Mutating a minibinder against pyridoxamine 5'-phosphate oxidase

The target was pyridoxamine 5'-phosphate oxidase from Corynebacterium.

Target sequence: MDYTEHLSALDILRRNRLVMLTATNTDGALQAQPMAAQKITDDGTVWFFLNTDSDLAKATQHKPEVNLAVAEKGSWISFSGTATLVDDKEKIDQLWSTTVADWFPQGKEDPAVALLKFQTETAKRWDSQTNNDSQTISFNTNQ

Starting binder sequence: SEGHTDEELLEIIIMKMNQVDDPGGKNKAELRAAVREIYRILRRRGDEEILAKLRFFAQFSSAETAALVTN

In silico complex, binder last:
Amino acid sequence: MDYTEHLSALDILRRNRLVMLTATNTDGALQAQPMAAQKITDDGTVWFFLNTDSDLAKATQHKPEVNLAVAEKGSWISFSGTATLVDDKEKIDQLWSTTVADWFPQGKEDPAVALLKFQTETAKRWDSQTNNDSQTISFNTNQ
Amino acid sequence: SEGHTDEELLEIIIMKMNQVDDPGGKNKAELRAAVREIYRILRRRGDEEILAKLRFFAQFSSAETAALVTN
């Protein structure tokens, strides 16, 4: 396992926090929307804020398999894993920022505030410098 | 909003556009007004890379919501 490949893949996320998140909505269709990653940890966990009653929240409760796609010039990466809703006041407080406060003008005690915890299982990366050969990265090796 | 970086404003405007399009969303008139105001700020700052990213992500919004950031 190449720990440097994990960090390199996550660095793309850290530079490009607006990602395309794809989930399966309740009618079975795949739907993608942009989402802003608020925290990215070295084990491949990615945290997002969302409304608890949003279509995305309902989709992940229905089917937790999610994909995050991100690109920057010459590199593309797909993160496959699962997403779960987290109602944890301590974590919400920890991740709260002036940016997030603009999304929730009633504050972090607003009952609509929730976290989506994405846990990467695998990532696949394409890079134009490597003639677009893909590279598969597993995130489950540091248990 | 004026204390935010361009990248922060981009995140804020995209998330507010998602909230406009969410069927369960509240206070949509205020959300739309906020989107228009943030867009005005980003246009005034003039970073073409940021504006290109906004145009790209706006394609995933409804046509009505995307129109908030096309003029």
């Amino acid at each position: 396992m190449d720990y440097t490949e994990h960090l390199s893949a996550l660095d793309i996320l850290r530079r490009n926090r607006l990602v395309m998140l794809t989930a399966t909505n309740t009618d079975g269709a795949l739907q993608a929307q942009p989402m802003a990653a608020q925290k990215i940890t070295d084990d491949g966990t990615v945290w997002f804020f969302l409304n608890t009653d949003s279509d995305l929240a309902k989709a992940t409760q229905h089917k937790p398999e999610v994909n995050l796609a991100v690109a920057e010039k010459g590199s593309w990466i797909s993160f496959s894993g699962t997403a779960t809703l987290v109602d944890d006041k301590e974590k919400i407080d920890q991740l709260w920022s002036t940016t997030v406060a603009d999304w929730f003008p009633q504050g972090k005690e607003d009952p609509a505030v929730a976290l989506l915890k994405f846990q990467t299982e695998t990532a696949k990366r394409w890079d134009s410098q490597t003639n677009n050969d893909s590279q598969t990265i597993s995130f489950n090796t540091n248990q | 909003s004026e204390g935010h970086t361009d990248e922060e404003l981009l995140e804020i405007i995209i998330m507010k556009m998602n909230q406009v399009d969410d069927p369960g969303g509240k206070n949509k008139a205020e959300l739309r007004a906020a989107v228009r105001e943030i867009y005005r700020i980003l246009r005034r700052r003039g970073d073409e890379e940021i504006l290109a990213k906004l145009r790209f992500f706006a394609q995933f919004s409804s046509a009505e919501t995307a129109a908030l950031v096309t003029n």

Every structure and binding outcome described here is a computed prediction, and none was measured.

Once Glu11→Arg was introduced into the starting design, which served as the first reference, the binder became a much weaker one by prediction. Glu11, in the binder's first helix, had formed a salt bridge with the target's Arg17 and rested against its Leu18 and Ala36. The variant could not be placed on the target with confidence, so its contacts are unknown. Arginine reverses the charge, and it plausibly turned an attraction to Arg17 into a repulsion. The reference kept Glu11.

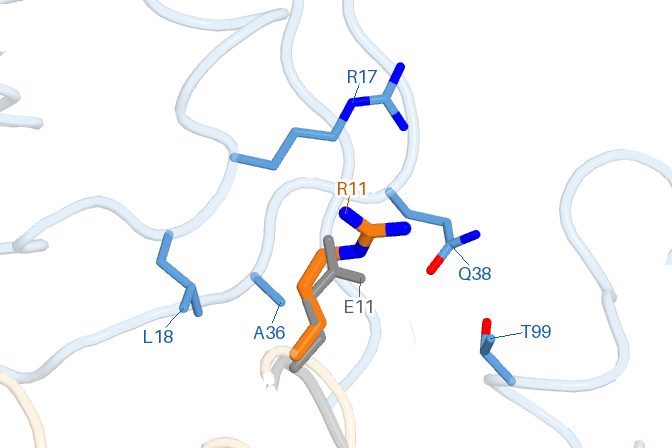
Glu11→Arg near the target's Arg17, Leu18 and Ala36, with the old side chain in gray, the new one in orange and target residues in blue. Here and below, any dashes link polar atoms that lie close in one sampled model; the description keeps to bonds found in a majority of the models.

As far as predicted binding went, Phe57→Leu was detrimental. In the binder's third helix, Phe57 lay against a nonpolar patch made of the target's Leu18, Met20 and Pro34. With leucine there, no reliable binding arrangement emerged. Leucine is also hydrophobic, but it is smaller and lacks a flat ring, so it may have been unable to cover all three residues. The mutation was dropped.

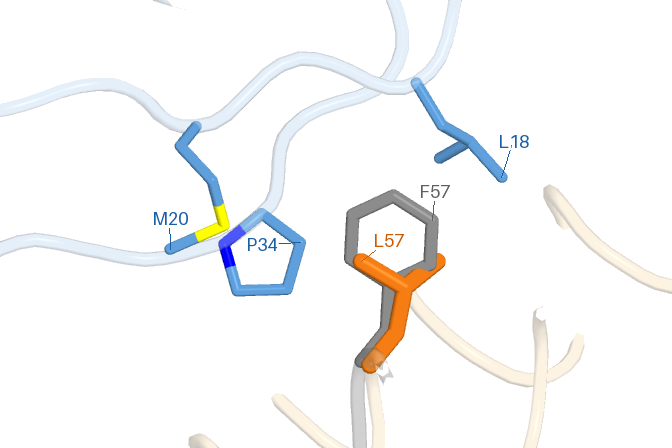
Phe57→Leu beside the target's Leu18, Met20 and Pro34.

Ala58→Ser appeared to improve binding in the model. This position is also in the binder's third helix, but neither alanine nor serine made lasting contact with the target. The added hydroxyl might have influenced the helix that carries Phe57, though the contacts do not explain the gain. This variant became the reference.

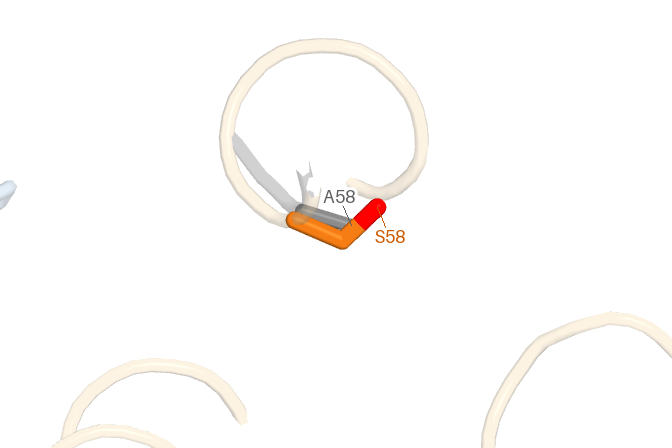
Ala58→Ser, with no target residue near enough to be drawn.

The predicted change in binding for Ala34→Arg was an increase. Alanine, in the binder's second helix, had no steady partner on the target, whereas the long, positively charged arginine reached the target's Asp102 and formed a salt bridge. The binder's Lys16 also came to rest against Asp102. Pairing with this acidic side chain probably gave the binder an extra anchor. Arg34 joined Ser58 in the reference.

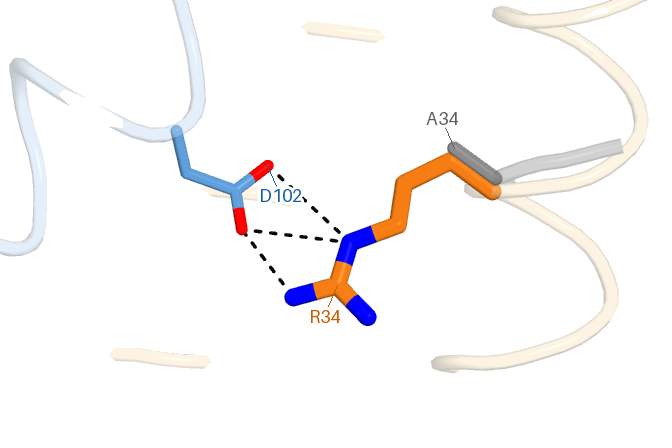
Ala34→Arg with the target's Asp102.

The modelled grip of the Met15→Tyr + Arg34→His variant on the target loosened greatly. Met15, in the binder's first helix, had fitted against the target's Met35 and Trp103. Tyrosine stayed against Trp103 and hydrogen-bonded to the target's Asn51, but it gave up Met35. Histidine at position 34, shorter than arginine and mostly uncharged, lost the salt bridge to Asp102. The binder's Lys16 also stopped leaning on Asp102, and its Gln19 lost a hydrogen bond to the Trp103 backbone. The new hydrogen bond apparently could not offset these losses, though the blame cannot be divided between the mutations. Neither was kept.

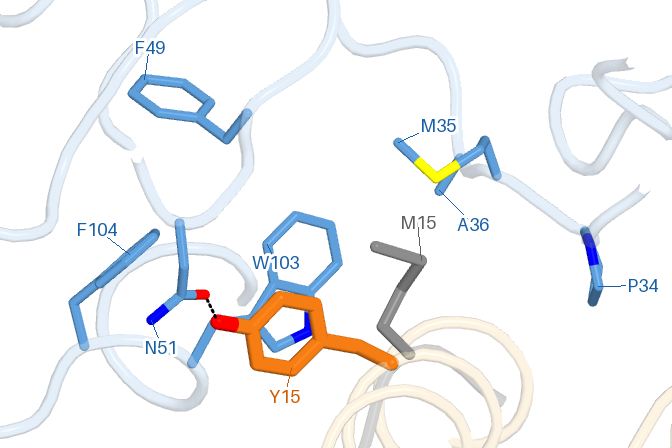
Met15→Tyr among the target's Met35, Asn51 and Trp103.

With Glu11→Tyr + Phe57→Glu in place, the binder was predicted to be far weaker. No dependable model of the complex was obtained. Tyrosine removed the negative charge that had paired with the target's Arg17, while glutamate put a charge where a ring had covered the target's Leu18, Met20 and Pro34. Burying a carboxylate against nonpolar groups is generally costly, so either mutation could have done harm. The reference was unchanged.

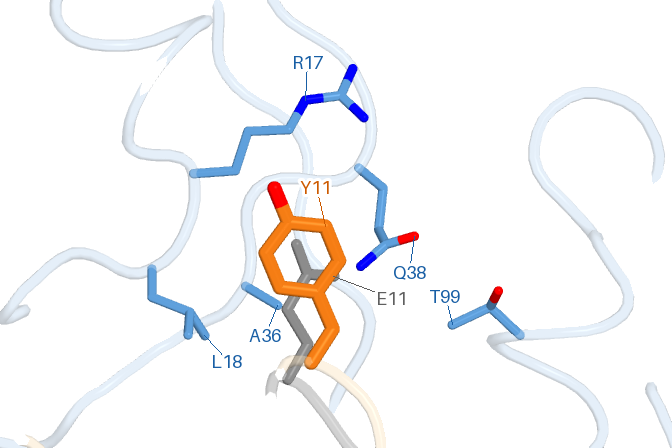
Glu11→Tyr near the target's Arg17, Leu18 and Ala36.

For computed binding, Asp22→Gly + Phe60→Ile was highly detrimental. Asp22, in the loop after the binder's first helix, had touched the target's Ser54 and hydrogen-bonded to the backbone of its Asp55, despite the nearby like charge. Phe60, in the third helix, had rested on the target's Met20. The variant's position on the target was too uncertain for contacts to be read. Glycine may have slackened the loop, and branched isoleucine may have been a poor substitute for a ring, but this pair could not separate the two effects. Both were discarded.

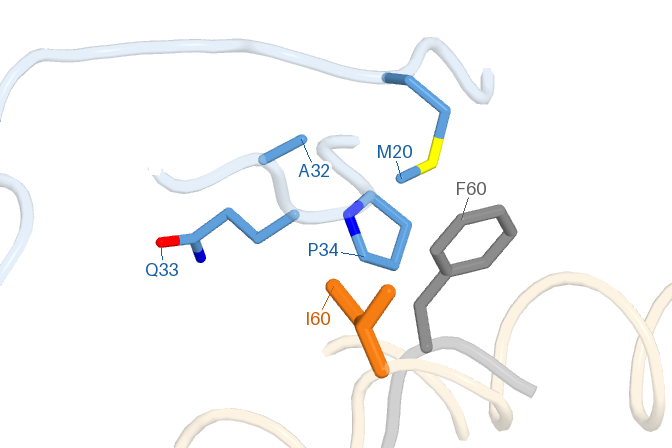
Phe60→Ile near the target's Met20 and Pro34.

Phe57→Tyr appeared to impair modelled binding. Tyrosine preserved the contacts with the target's Leu18, Met20 and Pro34 and even added a hydrogen bond to the Leu18 backbone, so the contacts alone do not account for the decline. A hydroxyl must shed water to enter an interface, and the new bond may not have repaid that cost. Together with the leucine and glutamate variants, this suggested that the patch suits a large, wholly nonpolar ring. Phe57 stayed.

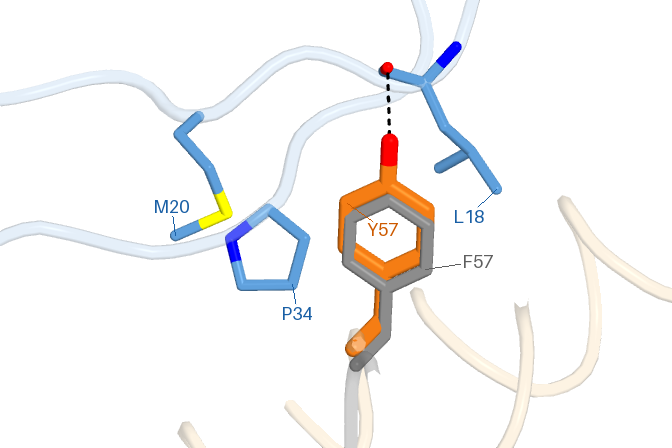
Phe57→Tyr against the target's Leu18, Met20 and Pro34.

For Leu10→Tyr, the prediction was a large decrease in binding. Leu10, in the binder's first helix, had made a hydrophobic contact with the target's Leu18, and the variant settled into no trustworthy placement. The binder's Glu11, Ile14 and Phe57 also gathered around Leu18, so there may have been too little room for a longer, rigid side chain with a polar tip. Leucine was retained.

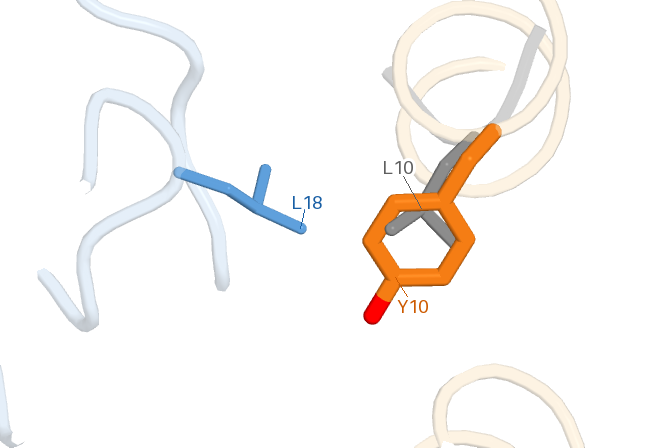
Leu10→Tyr next to the target's Leu18.

The predicted hold of the Asp22→Asn variant on the target slackened sharply. Asparagine has nearly the shape of aspartate without its charge, and it removed the like-charge pairing with the target's Asp55. It hydrogen-bonded to Asp55, but the original bond to that residue's backbone and the contact with the target's Ser54 both disappeared. Elsewhere, the binder's Lys26 gained a salt bridge with the target's Asp110, and its Phe60 touched the target's Pro34. The original contacts may have positioned the loop in a way that mattered more than relieving the repulsion. Asp22 remained in the reference.

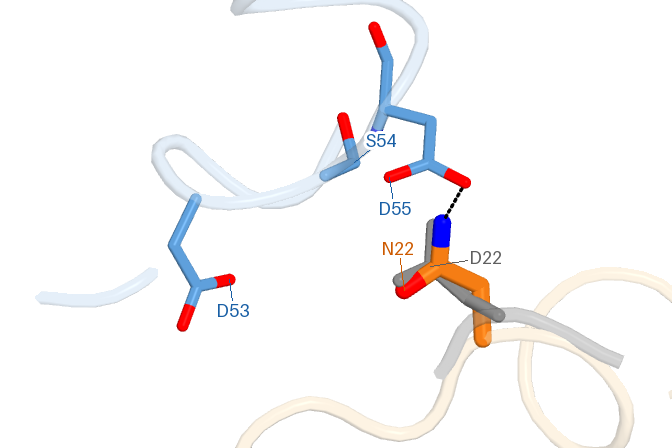
Asp22→Asn beside the target's Asp53, Ser54 and Asp55.

Once Met15→Gln + Asp22→Glu was introduced, the binder was expected to bind more weakly. Glutamine still lay against the target's Trp103 but no longer reached its Met35. Glutamate reproduced the contacts of Asp22 with the target's Ser54 and Asp55, including the close like charge. The visible loss was therefore at position 15, where a polar amide replaced a nonpolar side chain, although the extra length of glutamate could also have contributed. The pair was not carried forward.

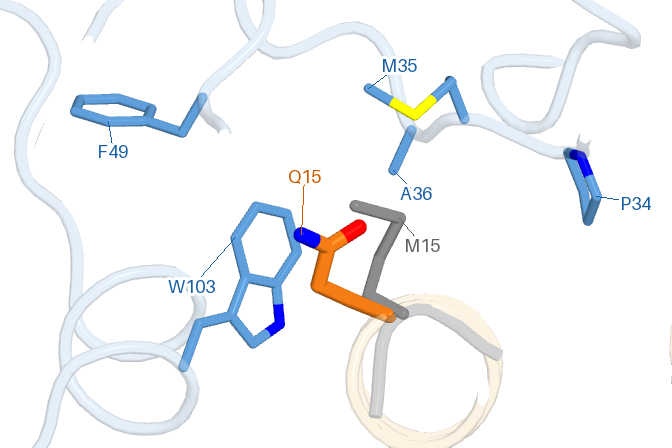
Met15→Gln near the target's Met35 and Trp103.

In terms of predicted binding, Pro23→Lys was beneficial. Proline, in the same binder loop as Asp22, had simply rested against the target's Asp55. Lysine kept that contact and added a hydrogen bond to Asp55 through its own backbone, and the binder's Asp22 now pressed against Asp55 too. Proline lacks the backbone NH that other residues can donate, so replacing it probably made the new bond possible. No salt bridge from the lysine was seen. This variant became the reference, with Lys23 added to Arg34 and Ser58.

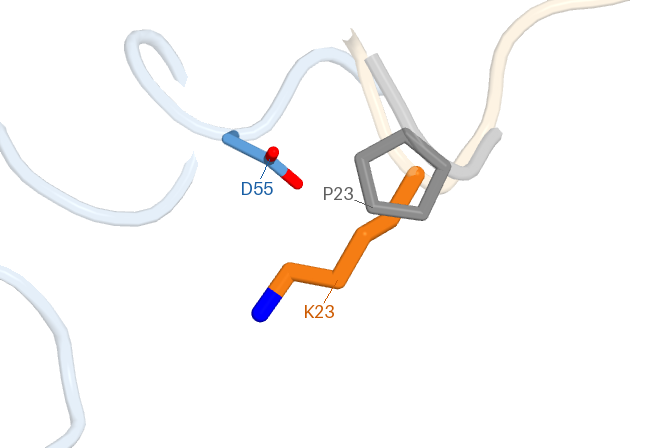
Pro23→Lys with the target's Asp55.

His4→Ser + Gln19→Val appeared to weaken binding in the calculations. His4, in a loop near the binder's N-terminus, had only grazed the target's Thr98 and Thr99, and serine made no persistent contact. Gln19, in the first helix, had hydrogen-bonded to the backbone of the target's Trp103. Valine could lean on Trp103, but its side chain cannot form hydrogen bonds. That lost bond seemed the likelier cause, though neither mutation was tested alone. Both were set aside.

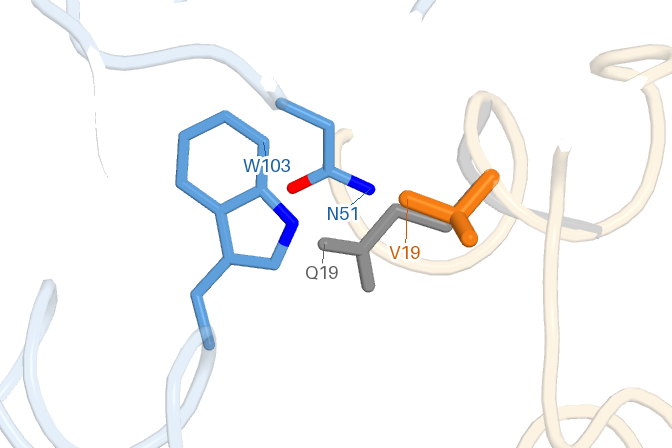
Gln19→Val near the target's Asn51 and Trp103.

The computed change in binding for Lys23→Asn was essentially none. Asparagine preserved both the backbone hydrogen bond and the packing against the target's Asp55, and it added a further hydrogen bond to that residue. Since a neutral side chain did about as well as a positive one, the earlier gain at this position probably came from the backbone and owed little to charge. The reference kept Lys23.

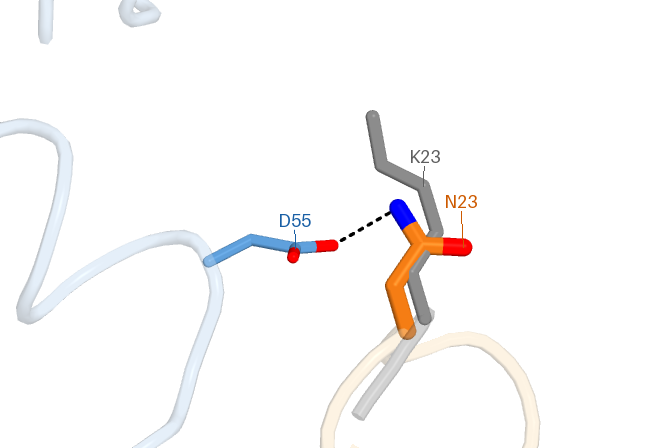
Lys23→Asn with the target's Asp55.

The grip of the Leu31→Lys + Ile41→Glu variant on the target was predicted to tighten. Both positions are in the binder's second helix, and neither was in steady contact with the target before or after. The binder's Lys16 actually lost its packing and a salt bridge with the target's Asp102, and its Asp22 no longer pressed against the target's Asp55, so the contacts offer no explanation. Exchanging hydrophobic residues for charged ones may have suited the binder's own surface or fold. Both mutations entered the reference, with neither credited individually.

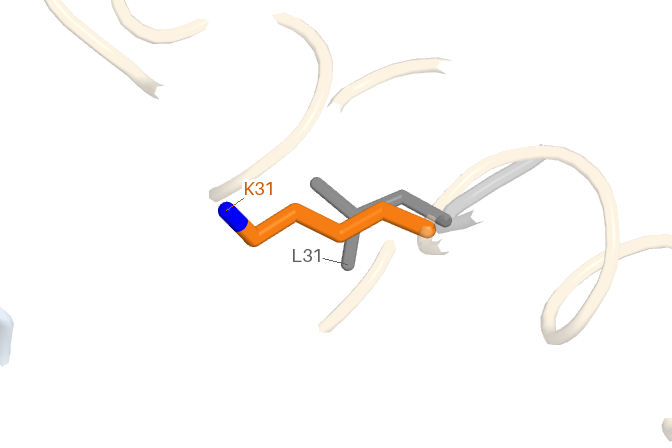
Leu31→Lys, with no target residue close enough to appear.

Introducing Glu8→Arg + Glu11→Val made the binder a weaker one in the model. In the binder's first helix, Glu8 had only brushed the target's Thr99, whereas arginine hydrogen-bonded to both Thr98 and Thr99. Valine touched the target's Leu18 and Trp103 but gave up the salt bridge with Arg17 and the contact with Ala36. The binder's Met15 picked up Ala36 and its Gln19 leaned on Trp103, while its His4 left Thr98. As with the other replacements of Glu11, losing the acidic partner for Arg17 was a plausible cause, but Arg8 was not assessed separately. The reference stood.

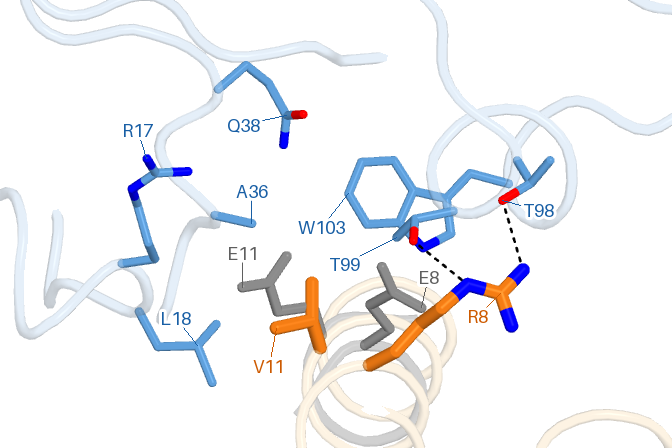
Glu8→Arg + Glu11→Val near the target's Arg17, Leu18, Thr98, Thr99 and Trp103.

As far as modelled binding was concerned, Phe60→Leu was strongly detrimental. Leucine, in the binder's third helix, still lay on the target's Met20 and also reached its Pro34, so no missing contact explained the drop. Aromatic rings interact favorably with methionine side chains, and an aliphatic residue may have touched Met20 without matching that fit. This reading also agreed with the earlier variant containing Ile60. Phe60 was kept.

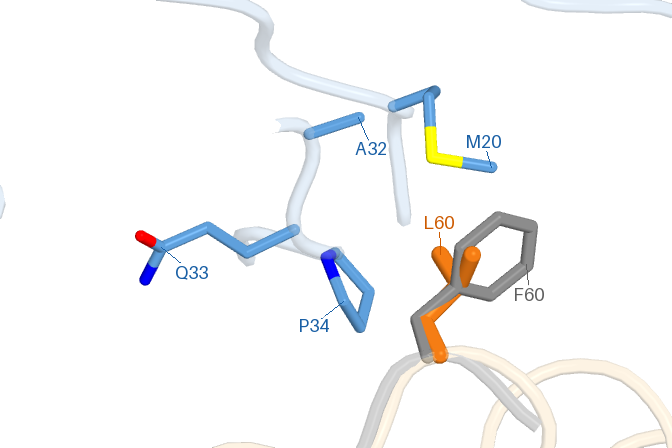
Phe60→Leu against the target's Met20 and Pro34.

The best design overall carried Pro23→Lys + Leu31→Lys + Ala34→Arg + Ile41→Glu + Ala58→Ser. It was predicted to bind far better than the starting design, and its interface was modelled with confidence.

Final binder sequence: SEGHTDEELLEIIIMKMNQVDDKGGKNKAEKRARVREIYRELRRRGDEEILAKLRFFSQFSSAETAALVTN

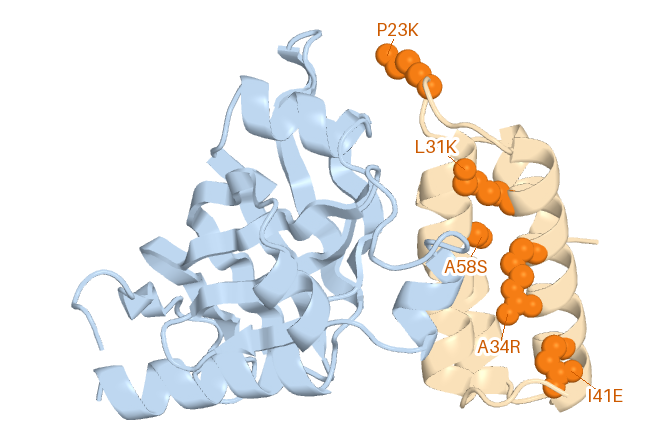
The final complex, with the target in pale blue, the binder in pale orange and the side chains that differ from the start as orange spheres.

The predictions favored a binder that covers the target's Leu18, Met20 and Pro34 with well-fitted nonpolar side chains: leucine at binder position 10 and phenylalanine at 57 and 60, accompanied by Ile14, which was never varied. They also favored keeping the binder's Met15 against the target's Met35 and Trp103, although it was only changed in paired mutations.

Around this core, the predictions favored glutamate at binder position 11 for the target's Arg17, arginine at 34 for its Asp102, and, less certainly, glutamine at 19 for its Trp103 backbone and Asn51. Beside the target's Ser54 and Asp55, they favored aspartate at binder position 22 and a residue with a free backbone NH at 23, such as lysine or asparagine. Away from the interface, the binder's Ser58 and its Lys31 and Glu41 pair were favored for reasons that remained unclear. The changes to avoid, by these predictions, were removing either salt bridge, shrinking the phenylalanines or making Phe57 polar, enlarging Leu10 to tyrosine, and neutralizing Asp22 merely because it sits near a like charge.